A methionine on a short helix, flanked by an isoleucine and with a phenylalanine one turn away, formed the hydrophobic centre of the site. The target was an HPr domain-containing protein from Mageeibacillus indolicus, and the binder was an antibody Fv. All structures and binding outcomes here were computed, and none came from an assay.

Target sequence: MKIGKILFKSTTDIVNFVHIVNRYPYRIDLVSGNYRVDGKSIMGIFSLPLSTAVQFEIYADDCTDLTQALQPFVVA

Starting heavy and light chains: VH: QVQLQESGPGLVAPSQSLSITCTVSGFSLSSSNFNWVRQPPGKGLEWLGMIFISGKKYYNSALKSRLSISKDNSKSQVFLKMNSLHTDDTARYYCARIETPNGTYWGQGTTLTVSS VL: DIVLTQSPASLSASVGETVTITCRASGNLPNYIAWYQQKQGKSPQLLVYSPDVVTDGVPSRFSGSGSGTQYSLKINSLQPEDFGSYYCQHFSPDHFTFGGGTKLEIK

Predicted starting complex, target first:
């Protein structure tokens, strides 16, 4: 399982994120506080408190292709 | 088995209020977003509003003053209330969990007739 | 608010034909459109989202495309079960928008 943090700066970021993750077979969840949503679900993501960074969780051993594609959203 | 089932009054007089209950089974209500959508006879789909997992709510701007959506997680129920009914509110009313890529489910709908 | 205009409003076609339904947005959207099929007397069913990803269990003869203000649903080689109504839908953070619908009838 690969874990990291991302920040959405706009609705466009959310749509771009969803387009990226739906190209890959991996299960990805987003977590913010007590809420956990399917990272492939645009309505799930809209329902999160998005003013702060959210955690992603990718359920795969090798997901380097996806984590590289997500770099524009990753925060330190 | 995921199921959404709407129940409502069927027939209501103009100026009265509507209350429809959506009963959910097969998943936790606290982990999903819900929508209310209506369809007048022979016409298209009209979104009414939604309630997020957090309890935050949004409404169709044209109907916002007359609508109220709420939920009770412990009873697995989502509620729609609409005040000041008009005959134009005659429609089939759906509750729906709309989640892409998977987990989109619609109830069968319940018919409301507003008639004097 | 964004308005979605579907065309045509109705369409007659024969089994085996290929049809295309369009959905035009009144302004630029963050390119996320879904398509629903509604058969007579039934609830809507999701066909396509994002705008070109076909839902699991939906036949491969359905395909979606588009960006910006213009989106399309294509149905190759129509089957008898494909007749019904089709709706495009846009997801916004605080509201949904449906197109006006397209009724697809057998010729």
């Amino acid at each position: 399982m690969k874990i990291g943090k991302i920040l959405f700066k706009s609705t466009t970021d959310i749509v771009n994120f969803v387009h990226i993750v739906n190209r890959y077979p991996y299960r990805i969840d987003l977590v913010s506080g007590n809420y956990r949503v399917d990272g492939k679900s645009i309505m799930g993501i809209f329902s999160l408190p998005l003013s702060t960074a959210v955690q992603f969780e990718i359920y795969a051993d090798d997901c380097t292709d996806l984590t590289q594609a997500l770099q524009p959203f990753v925060v330190a | 088995q995921v199921q959404l089932q709407e129940s409502g009054p069927g027939l209501v007089a103009p100026s009265q209020s509507l209350s429809i209950t959506c009963t959910v089974s097969g998943f936790s209500l606290s982990s999903s977003n819900f929508n209310w959508v209506r369809q007048p006879p022979g016409k298209g789909l009209e979104w009414l509003g939604m309630i997020f997992i957090s309890g935050k709510k949004y409404y169709n701007s044209a109907l916002k003053s007359r609508l109220s959506i709420s939920k009770d997680n412990s009873k697995s129920q989502v509620f729609l209330k609409m005040n000041s009914l008009h005959t134009d509110d005659t429609a089939r009313y759906y509750c729906a969990r709309i989640e892409t890529p998977n987990g989109t489910y619609w109830g069968q709908g319940t018919t409301l007739t507003v008639s004097s | 608010d964004i308005v979605l205009t579907q065309s045509p409003a109705s369409l007659s076609a024969s089994v085996g034909e290929t049809v295309t339904i369009t959905c035009r947005a009144s302004g630029n959207l963050p390119n996320y459109i879904a398509w629903y099929q509604q058969k007579q007397g039934k609830s809507p069913q999701l066909l396509v989202y994002s705008p070109d990803v076909v839902t699991d269990g939906v036949p491969s003869r359905f395909s979606g495309s588009g960006s910006g203000t213009q989106y399309s649903l294509k149905i190759n080689s129509l089957q008898p079960e494909d007749f019904g109504s089709y709706y495009c839908q846009h997801f916004s953070p605080d509201h949904f928008t449906f197109g006006g619908g397209t009724k697809l009838e057998i010729k």

Numbering ran sequentially along each chain, not by an antibody scheme. At the start, heavy-chain F52 and light-chain F91 and F96 surrounded target M43, while heavy-chain N33 hydrogen-bonded to its backbone. The light chain also reached the target helix carrying V15 and H19.

With light-chain V53L, in CDR-L2, the binder was expected to bind more tightly. Valine had made no steady contact, whereas leucine lay against target N22 and R23, probably because its extra carbon bridged the gap. This candidate became the running best.

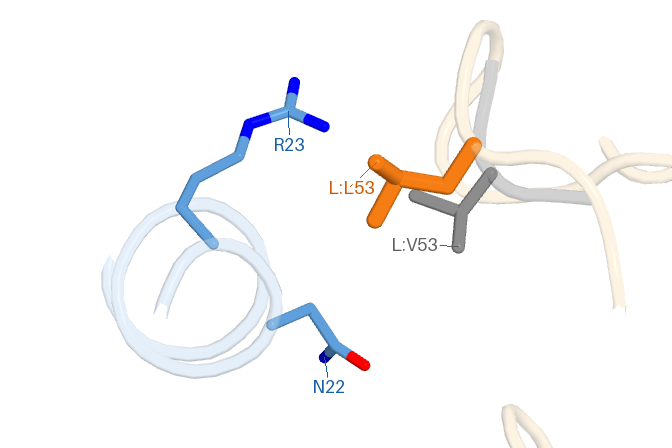
Light-chain V53L beside target N22 and R23, with the old side chain gray, the new one orange and target residues blue. Only one of the repeated predictions is pictured each time, with dashes for its possible hydrogen bonds; the text counts only contacts that most of the models share.

Light-chain S92K with P93W, in CDR-L3, was predicted to perform far worse than the running best. S92 had grazed target M43 and F46, and P93 had rested on T11 and F46. The candidate could not be docked with confidence, so any crowding by the larger side chains remained conjecture.

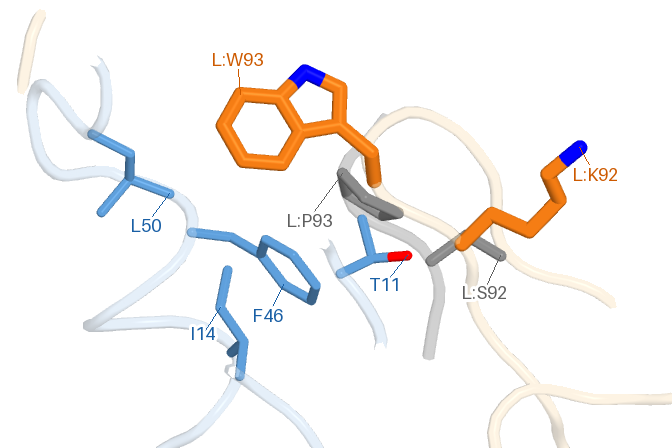
Light-chain P93W and S92K near target T11, I14, F46 and L50.

Modelling heavy-chain E99W with light-chain L53Y suggested much poorer binding. The aromatics replaced a CDR-H3 glutamate that hydrogen-bonded to target S41 and the leucine covering N22 and R23. No reliable pose emerged, and neither mutation could be blamed alone.

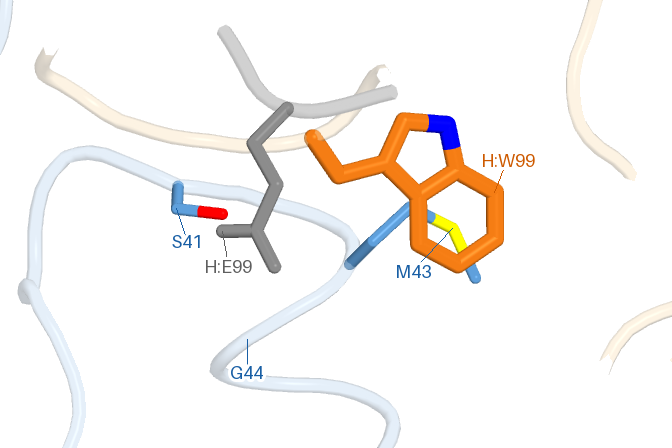
Heavy-chain E99W, laid onto the earlier design's pose, near target S41, M43 and G44.

Light-chain F91I did essentially nothing to predicted binding. In CDR-L3, phenylalanine had touched target I42 and M43, and isoleucine touched I42 and F46. Heavy-chain N33 gained contact with M43 and a hydrogen bond to S47. Either hydrophobic side chain seemed adequate, and F91 stayed.

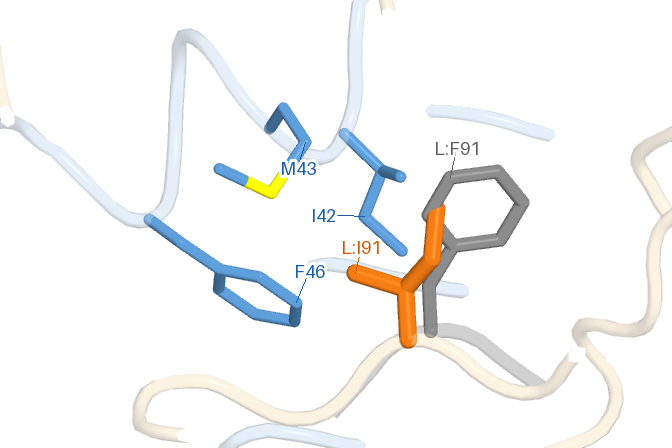
Light-chain F91I among target I42, M43 and F46.

Introducing light-chain P30G sharply decreased the computed affinity. The CDR-L1 proline had sat against target V15, which glycine hardly reached, and light-chain S50 lost its hydrogen bond to H19. Removing the ring probably cost both nonpolar surface and loop rigidity.

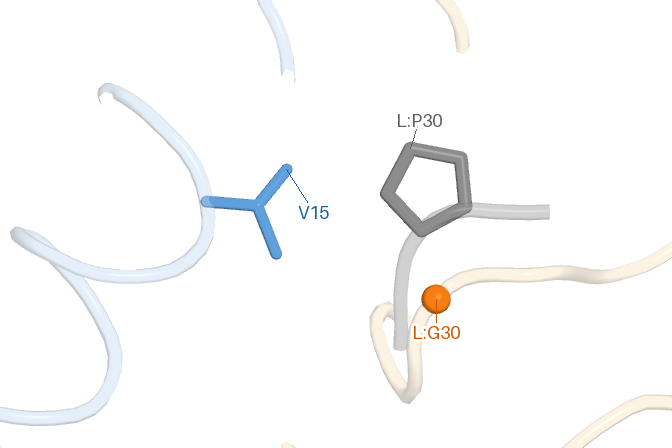
Light-chain P30G beside target V15.

With light-chain D52W and L53W, the binder was expected to bind far less tightly. D52 had formed a salt bridge with target R23, but its replacement leaned on H19. W53 kept the contact with N22 and lost that with R23. Abandoning the arginine was a plausible cause, though the mutations were not separated.

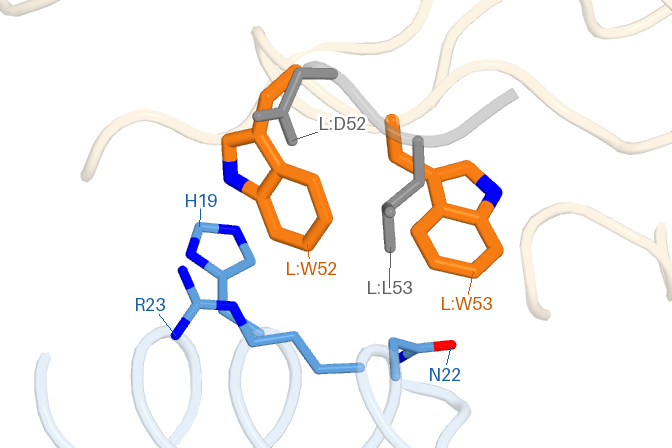
Light-chain L53W and D52W near target H19, N22 and R23.

The light-chain N31L form performed better than the running best in the model. This CDR-L1 position gave up a backbone hydrogen bond to target H19 and only brushed V15 and H19, while light-chain P30 gained contact with T12. Leucine's own contacts did not explain the gain, which may have reflected a resettled loop. The mutation was carried forward.

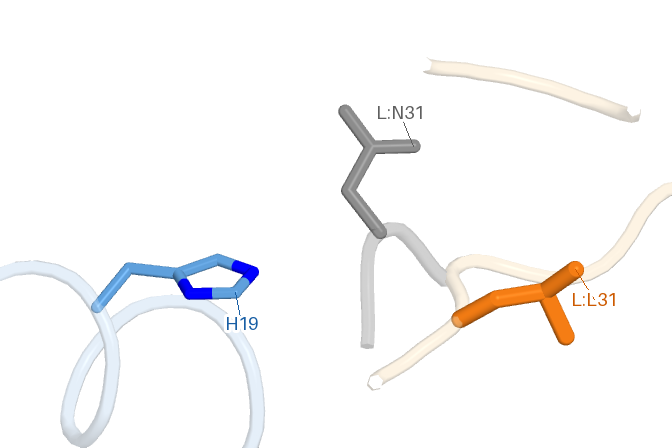
Light-chain N31L beside target H19.

Modelling heavy-chain N35S with light-chain S50M suggested much poorer binding. Heavy-chain position 35 had no steady contact either way. In CDR-L2, serine had hydrogen-bonded to target H19, whereas methionine bonded to it through the backbone and spread over V15, V18, H19 and I42. Despite new contacts elsewhere, heavy-chain E99 lost target S41, light-chain P30 lost T12, and light-chain Y32 lost V18. The added bulk may have displaced these partners.

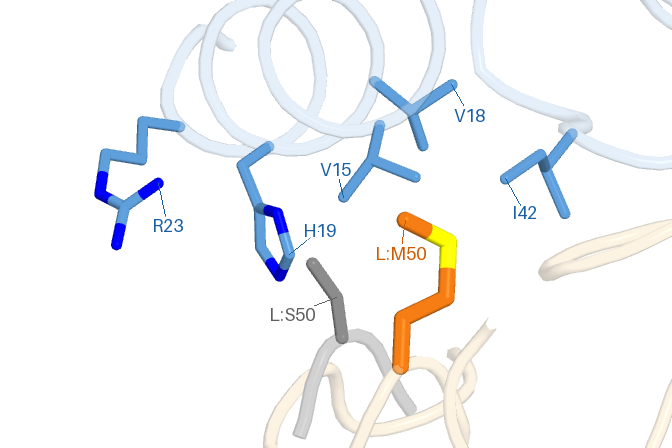
Light-chain S50M among target V15, V18, H19, R23 and I42.

Light-chain P93R reduced predicted binding relative to the running best. Arginine retained proline's contact with target F46 but not with T11. Heavy-chain N35 newly reached M43 and light-chain F91 reached F46, apparently without compensating in this background.

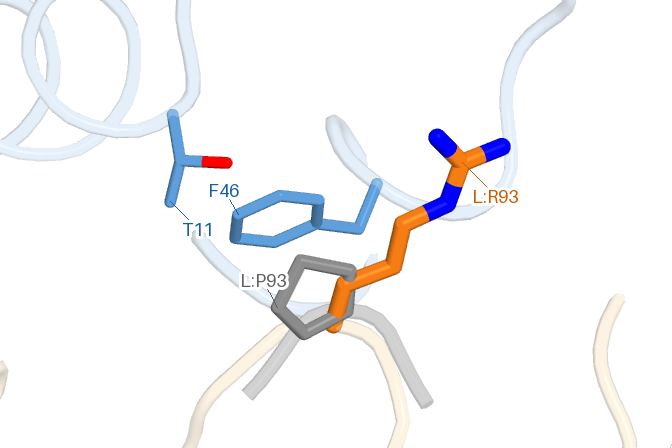
Light-chain P93R near target T11 and F46.

Introducing light-chain Y49R decreased the computed affinity. This framework tyrosine had lain against target N22, and arginine hydrogen-bonded to it instead. Some contacts appeared elsewhere, but heavy-chain F52 lost target M43, and light-chain P30 and Y32 lost T12 and V18. The flat ring perhaps supported the pose better than a flexible, charged chain.

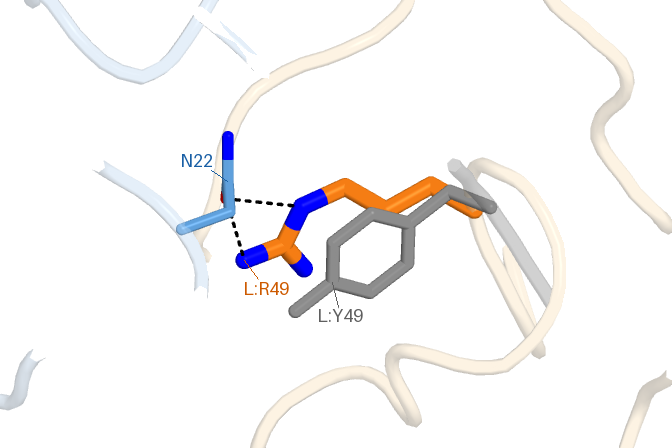
Light-chain Y49R beside target N22.

With heavy-chain S54T and light-chain F96S, the binder was expected to bind more tightly. In CDR-H2, threonine kept serine's contact with target Y35 while adding a methyl group. In CDR-L3, serine gave up phenylalanine's contact with M43, and heavy-chain N33 gained a hydrogen bond to S47. Neither mutation could be credited alone, and both entered the running best.

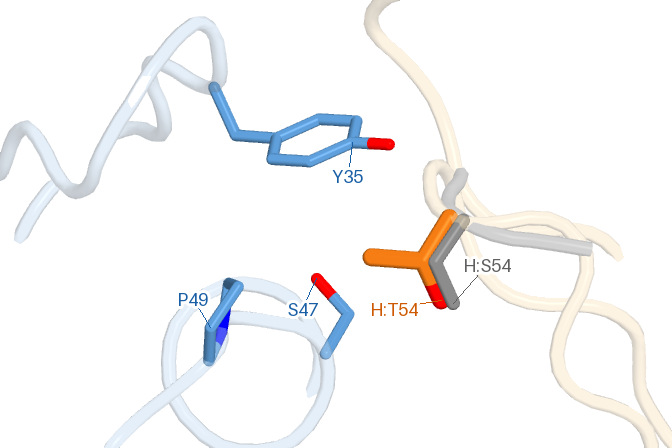
Heavy-chain S54T near target Y35, S47 and P49.

The heavy-chain I98A form was predicted to perform worse than the running best. The CDR-H3 isoleucine had only skimmed target M43, and alanine skimmed S41 and M43. Contacts were gained elsewhere, including light-chain P51 with target H19, so the interface did not explain the drop. Isoleucine may have braced the loop.

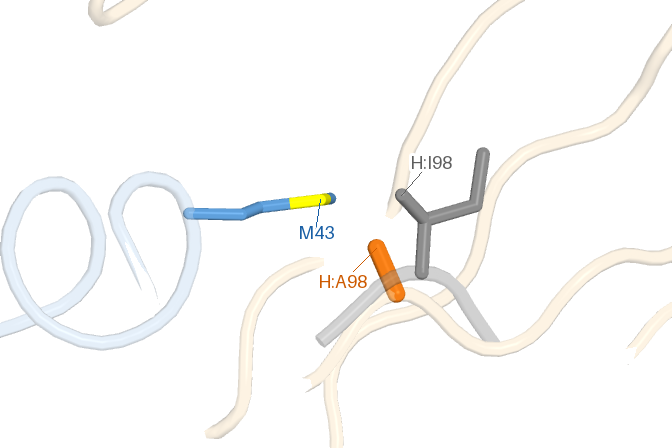
Heavy-chain I98A beside target M43.

Modelling heavy-chain F52Y with light-chain Y32L suggested poorer binding. In CDR-H2, tyrosine kept target F46 and S47 but lost M43. In CDR-L1, leucine held only I42, where the ring had also covered V18 and H19. Heavy-chain N33 lost its bond to S47, and contact with target N22 passed from light-chain Y49 to heavy-chain P101.

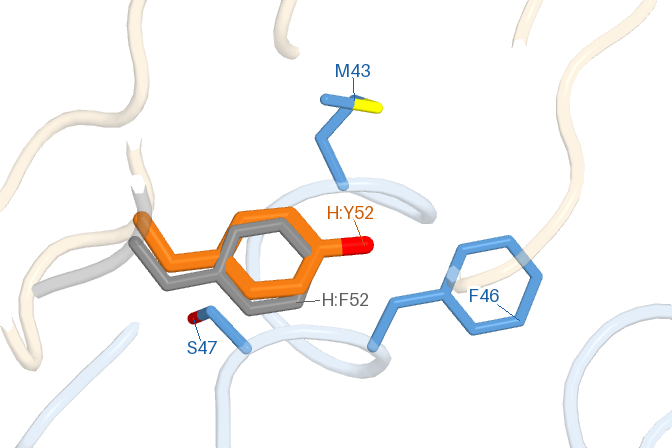
Heavy-chain F52Y near target M43, F46 and S47.

Heavy-chain F52Y alone left predicted binding essentially unchanged. Like phenylalanine, tyrosine covered target M43, F46 and S47. Heavy-chain N33 again lost its bond to S47, and light-chain Y49 traded N22 for a hydrogen bond to the I42 backbone. F52 was retained, and the result pointed to Y32L as the likelier liability in the preceding pair.

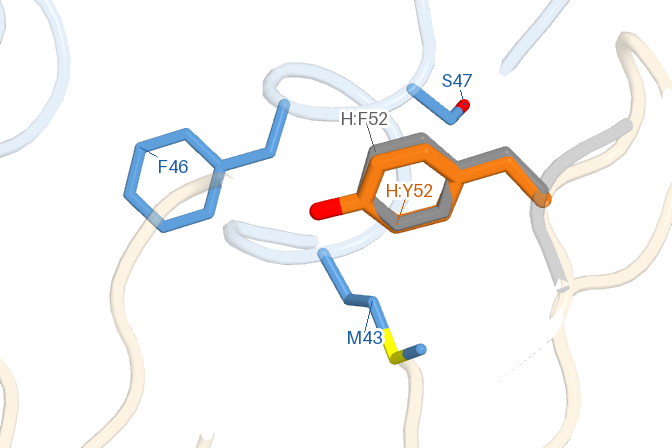
Heavy-chain F52Y alone against target M43, F46 and S47.

Introducing heavy-chain I53V with light-chain P30E decreased the computed affinity. In CDR-H2, valine kept isoleucine's contact with target Y35 and added V37 and S47. Glutamate hydrogen-bonded to T12, where proline had rested, and light-chain Y49 left N22 for the I42 backbone. As with glycine, losing proline's constraint may have mattered, though it was not isolated here.

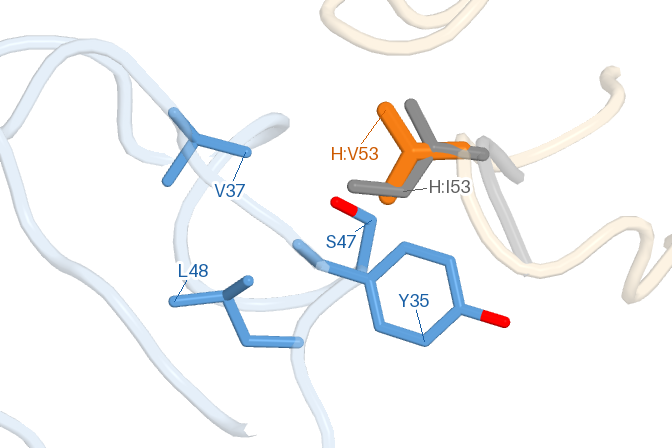
Heavy-chain I53V near target Y35, V37, S47 and L48.

With heavy-chain F52Y and light-chain P93R, the binder was expected to bind about as tightly as before. Tyrosine preserved the contacts with target M43, F46 and S47, although heavy-chain N33 lost its bond to S47. Arginine left target T11 but hydrogen-bonded to the backbone of F46 and L48 and lay along F46 and L50. Those bonds, absent in the earlier background, may have offset the loss of proline. The running best stood.

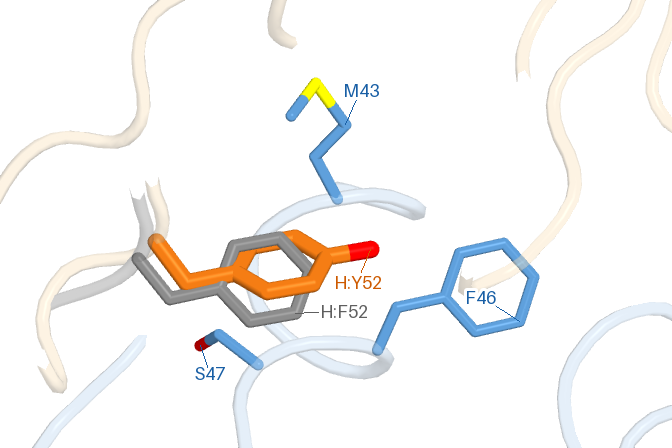
Heavy-chain F52Y, from the pair with light-chain P93R, beside target M43, F46 and S47.

Heavy-chain F52Y with light-chain P30E was predicted to perform far worse than the running best. Tyrosine lost target M43, and glutamate, replacing proline's contact with T12, merely grazed T11, T12 and V15. Light-chain L31 and S50 made new contacts with H19, but heavy-chain N33 lost S47 and light-chain Y49 lost N22. Since F52Y alone had been neutral, P30E was the likelier cause.

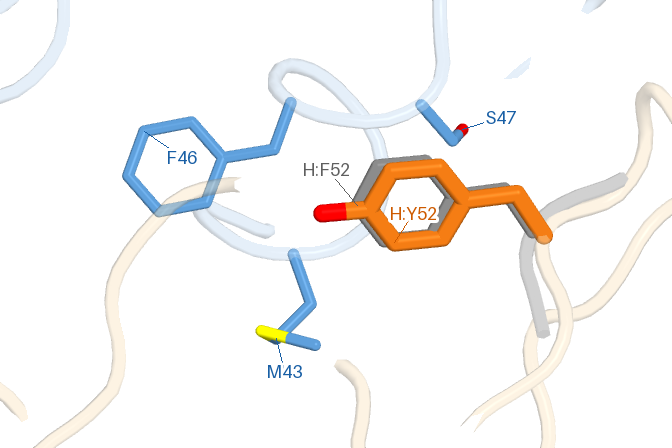
Heavy-chain F52Y, from the pair with light-chain P30E, beside target M43, F46 and S47.

The best design overall carried heavy-chain S54T and light-chain N31L, V53L and F96S. It had a confidently modelled interface and was predicted to bind far better than the start.

Final heavy and light chains: VH: QVQLQESGPGLVAPSQSLSITCTVSGFSLSSSNFNWVRQPPGKGLEWLGMIFITGKKYYNSALKSRLSISKDNSKSQVFLKMNSLHTDDTARYYCARIETPNGTYWGQGTTLTVSS VL: DIVLTQSPASLSASVGETVTITCRASGNLPLYIAWYQQKQGKSPQLLVYSPDLVTDGVPSRFSGSGSGTQYSLKINSLQPEDFGSYYCQHFSPDHSTFGGGTKLEIK

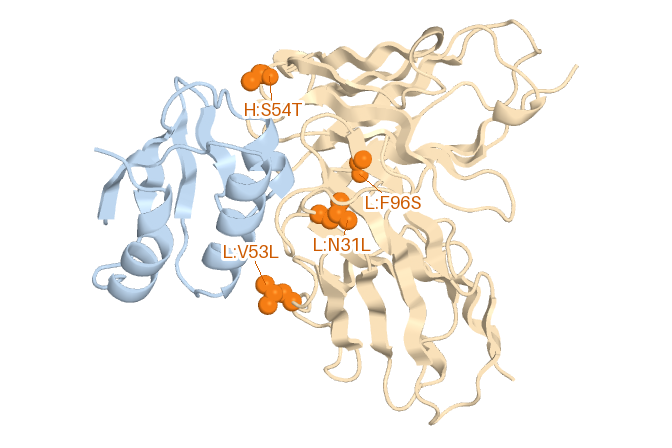
The whole final complex, with the target pale blue, the binder pale orange and side chains that differ from the start as orange spheres.

The predictions favored hydrophobic cover for target I42, M43 and F46, with phenylalanine or tyrosine at heavy-chain 52 and phenylalanine or isoleucine at light-chain 91. Around that centre, the best design kept hydrogen bonds from heavy-chain N33 to the target M43 backbone and S47, and from heavy-chain E99 to S41. Heavy-chain I53 and T54 met target Y35, and isoleucine was preferred to alanine at heavy-chain 98.

Along the target helix from T11 to R23, the predictions favored proline at light-chain 30, leucine at 31 and 53, and tyrosine at 49. Less directly, they supported light-chain Y32 over target V18 and H19, a small polar residue at light-chain 50 for H19, and an acid at light-chain 52 for R23. Light-chain P93 was never bettered, and arginine there was tolerated only in a later background. The changes to avoid were replacing light-chain P30 or putting arginine at light-chain 49 and, on the evidence of paired mutations only, adding bulk at heavy-chain 99 or light-chain 50, 52 and 92, or aromatics at light-chain 53 and 93.